How does a small helical protein hold on to a surface where acidic side chains lie among nonpolar patches and a glycine-rich loop? Covering nonpolar groups is generally favorable, but charges and backbone groups give up contact with water at a cost. This is the problem posed by the target, an antitoxin Xre/MbcA/ParS-like toxin-binding domain-containing protein from Roseobacteraceae.

Target sequence: MNGKLTRATDINRVSELLGLPEEINDTVSLSAQVSEGLPTASVEKILEVLNSQPELNLISERAFRRAKTEKIPLSPVKSQVLYDFARAYVVADRVYHGNGALVMRFLEKPNPDLGGAAPMALAITSPAGADAVIELLNS

The binder has 70 residues and meets the target with two helices. Its starting sequence: SKSERILRFVQARRAQHYRELAAAKERLARLAGELGSEEGRRQYRKTQELIAALQRIIVAATQLIARLRS

Predicted starting complex, target first:
Amino acid sequence: MNGKLTRATDINRVSELLGLPEEINDTVSLSAQVSEGLPTASVEKILEVLNSQPELNLISERAFRRAKTEKIPLSPVKSQVLYDFARAYVVADRVYHGNGALVMRFLEKPNPDLGGAAPMALAITSPAGADAVIELLNS
Amino acid sequence: SKSERILRFVQARRAQHYRELAAAKERLARLAGELGSEEGRRQYRKTQELIAALQRIIVAATQLIARLRS
């Protein structure tokens, strides 16, 4: 289910970006975490990276605050969206050498190789969308 | 072209998701005989959720394929 990451360092950086414990550092353990539900801290770390609020905001403010207070994990569906975005972001960050402005420009700009879709829009839509963005970056 | 290569990659990924869906359906069928225990019931429900998620993922992949072809 969880699309492909080929570099161990990318896998570690996805886990770190999502705020997961250090022992969650391989594809199998990441997949298990997504299936069980990511912690609400993952949302906060992703929002720090984004600075602006794209269509990633999958949970109401009220539901988020309740989940955070009660320490309830995100649903598997919402967790999958965060994971797919994190995968694509980590690869883009590596390709653009840590330049966040260039990463965000890439993610937000419609791309003819993606049928005119913005990479971020595809990455948050489905695992296949994130896979397409990653394949474009690996070109 | 890059878009043609990406299209083939997405098509291959969708085929993989179809295989995962088939495997999940087979697992669900086996778990139907284990509903007498709480663990069996829990695994059955988790497998149902996986099937639903895979179906949504396949729909989204199909839509992306259509976009890449246009």
């Amino acid at each position: 289910m969880n699309g492909k990451l080929t570099r161990a360092t990318d896998i570690n950086r996805v886990s770190e970006l999502l705020g997961l414990p250090e022992e969650i550092n391989d594809t199998v353990s990441l997949s298990a975490q997504v299936s069980e539900g990511l912690p609400t801290a993952s949302v906060e770390k992703i929002l720090e990276v984004l600075n602006s609020q794209p269509e990633l905001n999958l949970i109401s403010e009220r539901a988020f605050r309740r989940a955070k207070t009660e320490k309830i994990p995100l649903s598997p569906v919402k967790s999958q969206v965060l994971y797919d975005f994190a995968r694509a972001y980590v690869v883009a960050d590596r390709v653009y050498h840590g330049n966040g402005a260039l990463v965000m420009r890439f993610l937000e700009k419609p791309n003819p190789d993606l049928g005119g879709a913005a990479p971020m829009a595809l990455a948050i839509t489905s695992p296949a969308g994130a896979d397409a963005v990653i394949e474009l970056l690996n070109s | 072209s890059k878009s043609e290569r990406i299209l083939r990659f997405v098509q291959a990924r969708r085929a993989q998701h179809y295989r995962e869906l088939a495997a999940a359906k087979e697992r669900l069928a086996r778990l139907a005989g284990e509903l007498g225990s709480e663990e069996g019931r829990r695994q059955y429900r988790k497998t149902q959720e996986l099937i639903a998620a895979l179906q949504r993922i396949i729909v989204a992949a199909t839509q992306l394929i259509a976009r890449l072809r246009s």

All structures and outcomes here come from computation, and none from laboratory measurement. Each step alters the template, meaning the best design so far, and is compared with it.

## Step 1: position 9

What follows from changing phenylalanine 9 to valine in the binder's first helix? The modelled interaction gets much stronger, and this variant becomes the template. Val9 keeps the ring's contacts with target Asp131 and Glu135 and adds Asn2, while binder Ile57 gains target Ser126. A compact side chain may let the helices settle more closely.

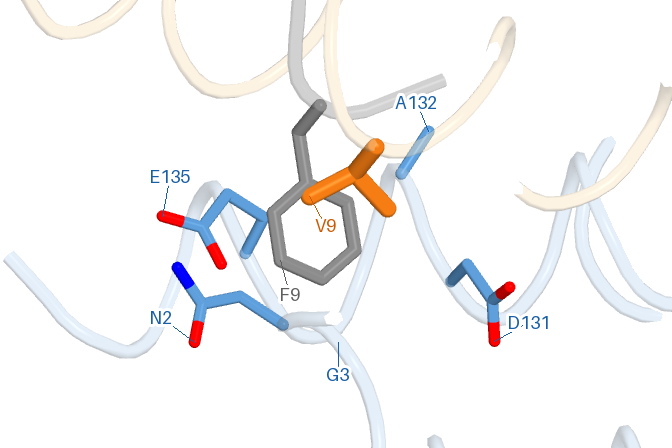
Phenylalanine 9 to valine, with the old side chain gray, the new one orange, and target residues including Asn2, Asp131 and Glu135 blue. Only one of the repeated predictions is pictured each time, with dashes for its possible hydrogen bonds; the text goes by what most predictions agree on, which may be fewer bonds.

## Step 2: position 2

How does lysine 2 to phenylalanine fare, at the start of that helix? It comes out behind in the prediction. Both side chains touch target Asp113, Leu136 and Ser139, so the contacts alone do not explain the drop.

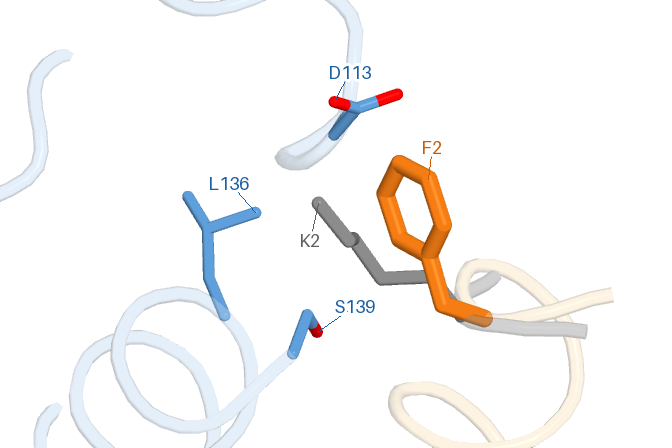
Lysine 2 to phenylalanine, beside target Asp113, Leu136 and Ser139.

## Step 3: positions 9 and 67

What if valine 9 to asparagine is paired with arginine 67 to glutamate, in the second helix? The variant falls far behind in the prediction and cannot be placed reliably on the target. In the template, Val9 meets target Asn2, Asp131 and Glu135, and Arg67 hydrogen-bonds to the backbone of target Gly115. Asparagine is more polar than valine and glutamate cannot donate that bond, so either could be responsible.

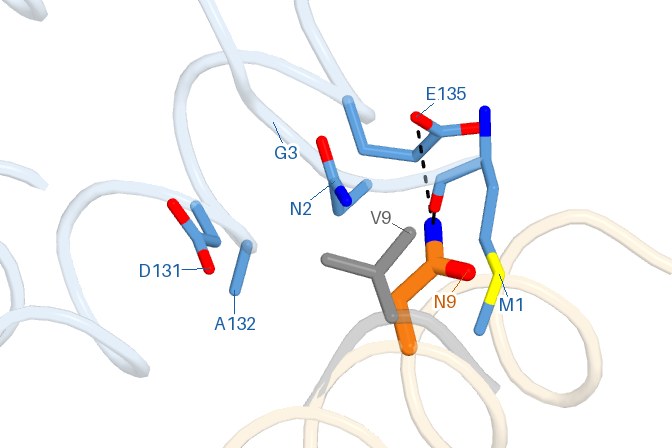
Valine 9 to asparagine, with target Asn2, Asp131 and Glu135.

## Step 4: position 13

What does a charge reversal in the first helix, arginine 13 to glutamate, do? It makes the modelled interaction much weaker. Binder Arg13 lies against target Pro127 and Ala128 and forms a salt bridge with Asp131, despite the nearby positive charge of target Arg87. Glu13 instead puts a negative charge beside Asp131, probably turning attraction into repulsion.

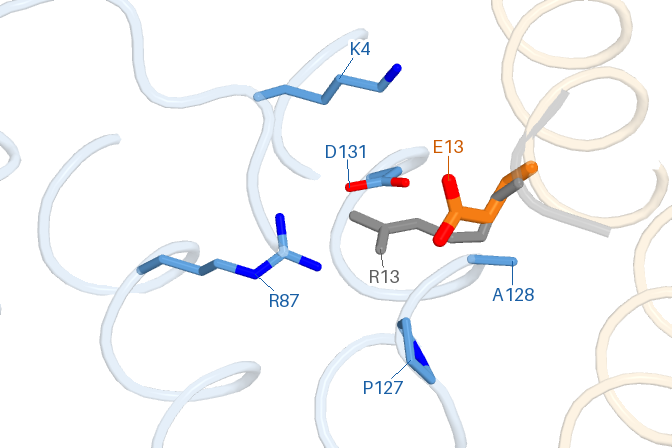
Arginine 13 to glutamate, among target Arg87, Pro127, Ala128 and Asp131.

## Step 5: position 2

Does lysine 2 to isoleucine shift the balance? The prediction stays about level, and the template keeps lysine. Ile2 touches target Leu136 and Ser139 but not Asp113, suggesting that neither that contact nor a positive charge is essential here.

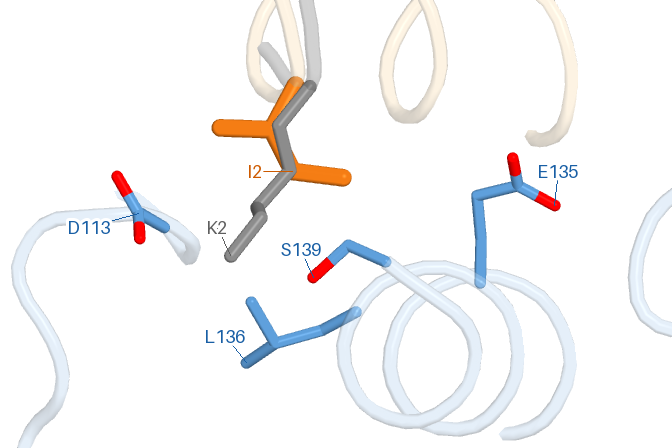
Lysine 2 to isoleucine, near target Asp113, Leu136 and Ser139.

## Step 6: positions 10 and 67

How do valine 10 to serine and arginine 67 to histidine work together? The modelled interaction gets weaker. In the first helix, Val10 rests against target Ala132, whereas serine only grazes Ala128 and Ala132. His67 hydrogen-bonds to the target backbone at Leu114 and Gly115 but loses Ala117. Reduced nonpolar contact at either position could account for the result.

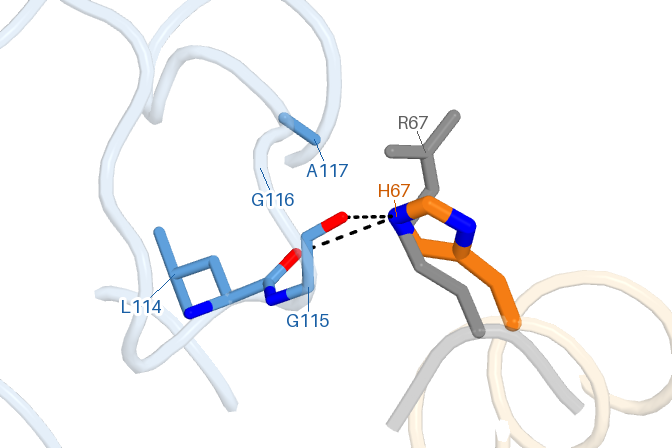
Arginine 67 to histidine, at the target loop from Leu114 to Ala117.

## Step 7: positions 2 and 13

What comes of lysine 2 to arginine with arginine 13 to tryptophan? The pair comes out far behind in the prediction, with no dependable arrangement of the complex. Position 2 keeps its charge, while position 13 can no longer form a salt bridge with target Asp131. That loss is the likelier cause, though this step does not isolate it.

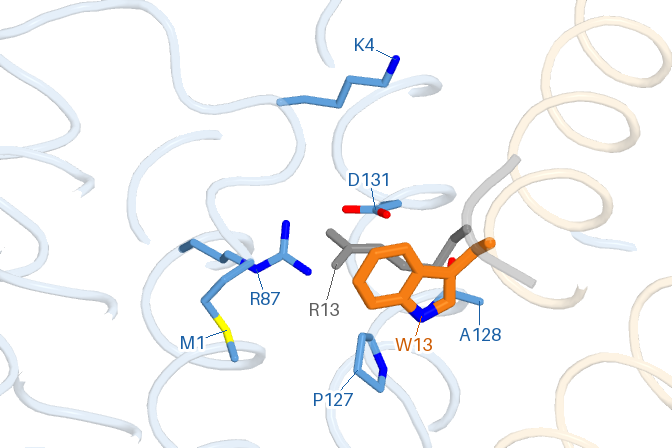
Arginine 13 to tryptophan, with target Arg87, Pro127, Ala128 and Asp131.

## Step 8: position 13

Where does arginine 13 to isoleucine leave the design? Its modelled interaction is much weaker. Ile13 touches target Ala128 and Asp131 but gives up Pro127 and the salt bridge. A hydrocarbon beside a carboxylate seems a poor replacement for an opposite charge.

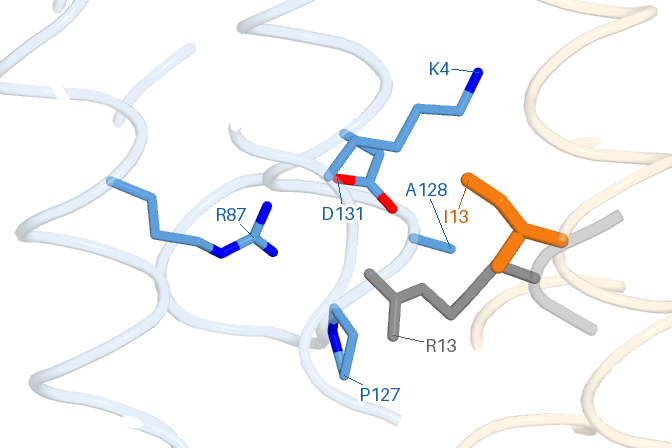
Arginine 13 to isoleucine, near target Pro127, Ala128 and Asp131.

## Step 9: position 10

What is the effect of valine 10 to histidine? The design drops far behind in the prediction, and its placement on the target is uncertain. Since Val10 sits against target Ala132, the larger, more polar ring may not fit there.

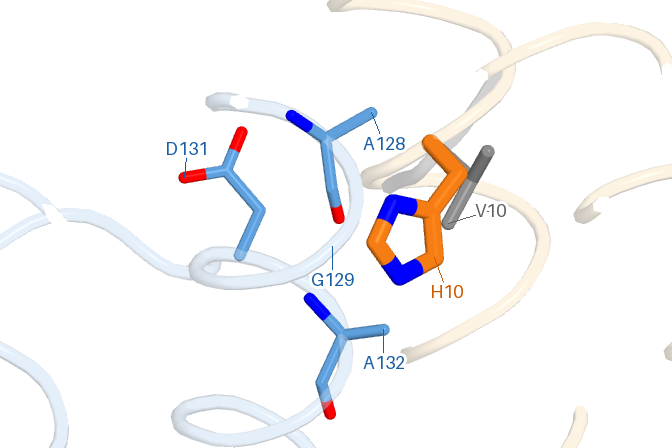
Valine 10 to histidine, laid onto the earlier design's pose beside target Ala128, Gly129, Asp131 and Ala132.

## Step 10: position 6

How about isoleucine 6 to phenylalanine, one helical turn earlier? The modelled interaction weakens sharply. Ile6 nestles among target Ala132, Glu135 and Leu136. Phe6 trades Ala132 for Asp113, and binder Val10 also loses Ala132, as though the ring were pushing the helix out of place.

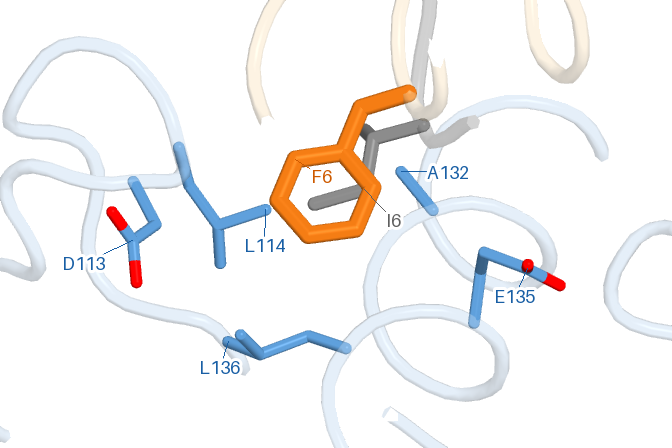
Isoleucine 6 to phenylalanine, among target Asp113, Ala132, Glu135 and Leu136.

## Step 11: positions 13 and 57

What happens with arginine 13 to methionine plus isoleucine 57 to leucine, in the second helix? In the prediction they land far behind. Met13 retains only target Ala128, with no salt bridge, and Leu57 keeps target Pro127 but loses Ser126. The missing charge fits the earlier results at position 13, although leucine may contribute.

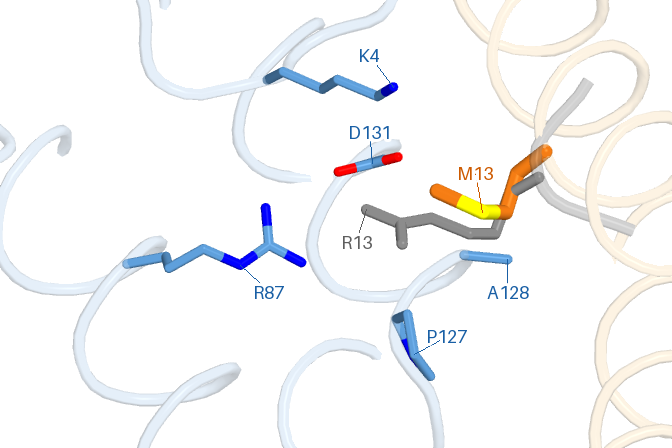
Arginine 13 to methionine, beside target Pro127, Ala128 and Asp131.

## Step 12: positions 16 and 67

What do glutamine 16 to tyrosine and arginine 67 to glycine bring? Together they weaken the modelled interaction. In the first helix, Tyr16 reaches target Met1, where glutamine has no lasting contact. Gly67 merely brushes target Gly115, losing the hydrogen bond and Ala117. Glycine also tends to loosen helices, but the two substitutions cannot be judged separately.

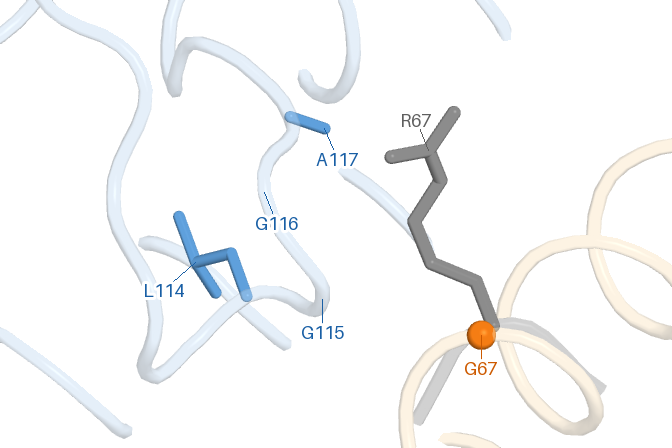
Arginine 67 to glycine, next to target Leu114, Gly115, Gly116 and Ala117.

## Step 13: position 67

And arginine 67 to glutamine on its own? The modelled interaction is essentially unchanged, so arginine stays. Gln67 loses target Ala117 but still touches Gly115 and hydrogen-bonds to its backbone. A neutral donor appears to serve as well as a charged one.

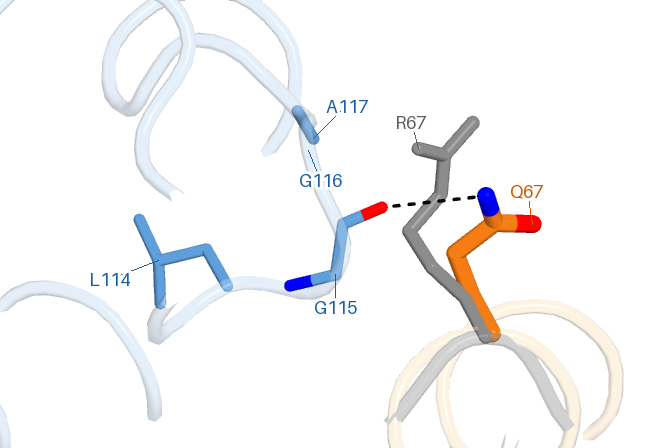
Arginine 67 to glutamine, at the target loop containing Gly115 and Ala117.

## Step 14: position 13

How does arginine 13 to lysine compare? It roughly ties in the prediction, leaving the template as it is. Lys13 preserves the salt bridge with target Asp131 and the contacts with Pro127 and Ala128. Set beside glutamate and isoleucine, this points to a positive charge on a long side chain as the useful feature.

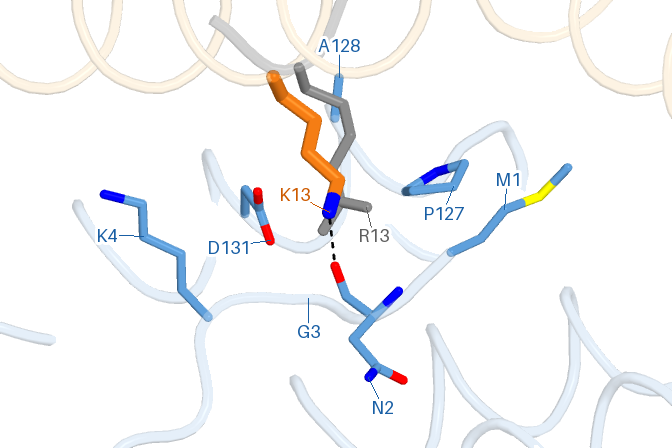
Arginine 13 to lysine, with target Pro127, Ala128 and Asp131.

## Step 15: positions 53 and 57

What results from alanine 53 to arginine and isoleucine 57 to tyrosine, both in the second helix? The pair comes out ahead in the prediction, and both enter the template. Ala53 hardly reaches target Val77, whereas Arg53 lies against Pro76 and Val77. Tyr57 keeps target Ser126 and Pro127 and adds Gln80. The larger side chains plausibly widen the interface, though neither can be credited alone.

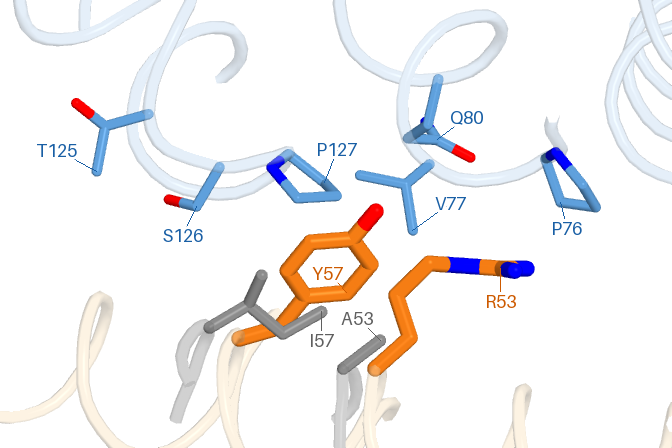
Alanine 53 to arginine and isoleucine 57 to tyrosine, with target Pro76, Val77, Gln80, Ser126 and Pro127.

## Step 16: positions 5 and 68

How does this template respond to arginine 5 to methionine and leucine 68 to arginine, near opposite ends of the chain? The modelled interaction becomes weaker. Met5 still touches target Glu135 but cannot keep the salt bridge to it. Arg68 gives up leucine's nonpolar contact with target Leu114 and finds no stable partner. Either loss could matter.

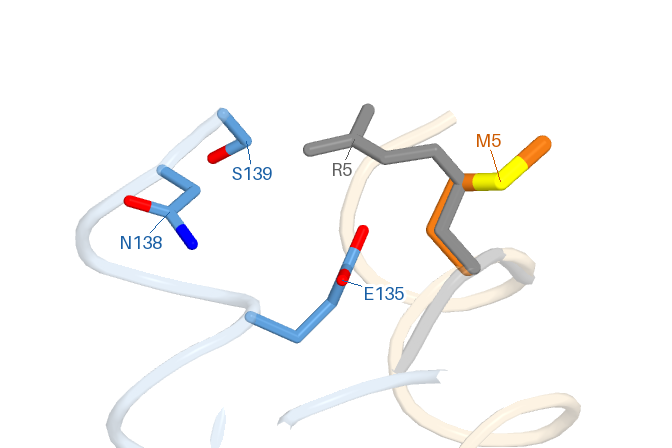
Arginine 5 to methionine, near target Glu135, Asn138 and Ser139.

## Step 17: position 13

What does arginine 13 to tryptophan do alone? It puts the design far behind in the prediction. Trp13 still covers target Pro127 and Ala128 but loses Asp131 altogether, suggesting that aromatic bulk cannot make up for the salt bridge.

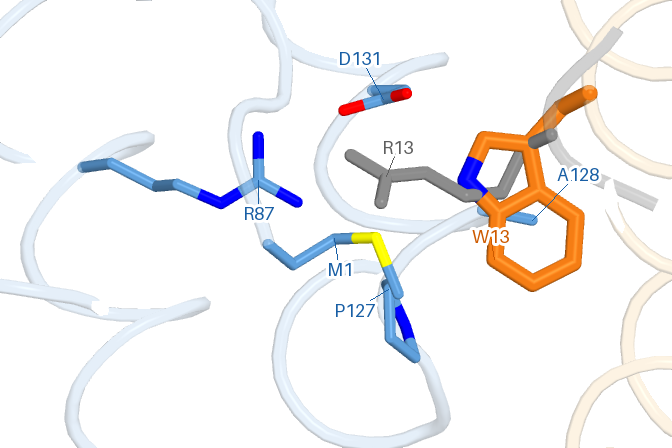
Arginine 13 to tryptophan, beside target Arg87, Pro127, Ala128 and Asp131.

## The resulting design

The best design overall carries phenylalanine 9 to valine, alanine 53 to arginine and isoleucine 57 to tyrosine. It comes out far ahead of the start in the prediction, and its interface is modelled with confidence.

Its sequence: SKSERILRVVQARRAQHYRELAAAKERLARLAGELGSEEGRRQYRKTQELIARLQRYIVAATQLIARLRS

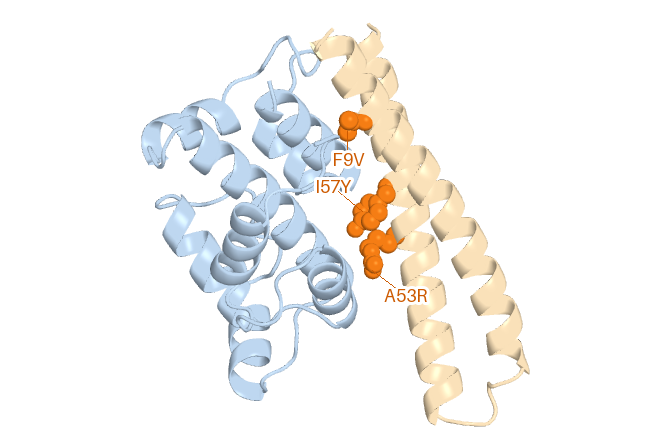
The whole final complex, with the target pale blue, the binder pale orange and the side chains that differ from the start as orange spheres.

## What this target wants

The predictions most clearly favor a long, positive side chain at binder position 13, arginine or lysine, to pair with target Asp131. Nearby they favor the branched aliphatic residues Ile6, Val9 and Val10, facing the target helix from Asp131 to Leu136. Position 2 accepts lysine or isoleucine.

On the binder's second helix, they favor Arg53 and Tyr57 together, reaching target Pro76, Val77 and Gln80, and a hydrogen-bond donor such as arginine or glutamine at position 67 for the backbone of target Gly115. Keeping Arg5 opposite target Glu135 and Leu68 against target Leu114 is also favored, though these are tested only jointly.

The computed results argue against acidic or nonpolar residues at position 13, phenylalanine at positions 2, 6 and 9, and histidine at position 10.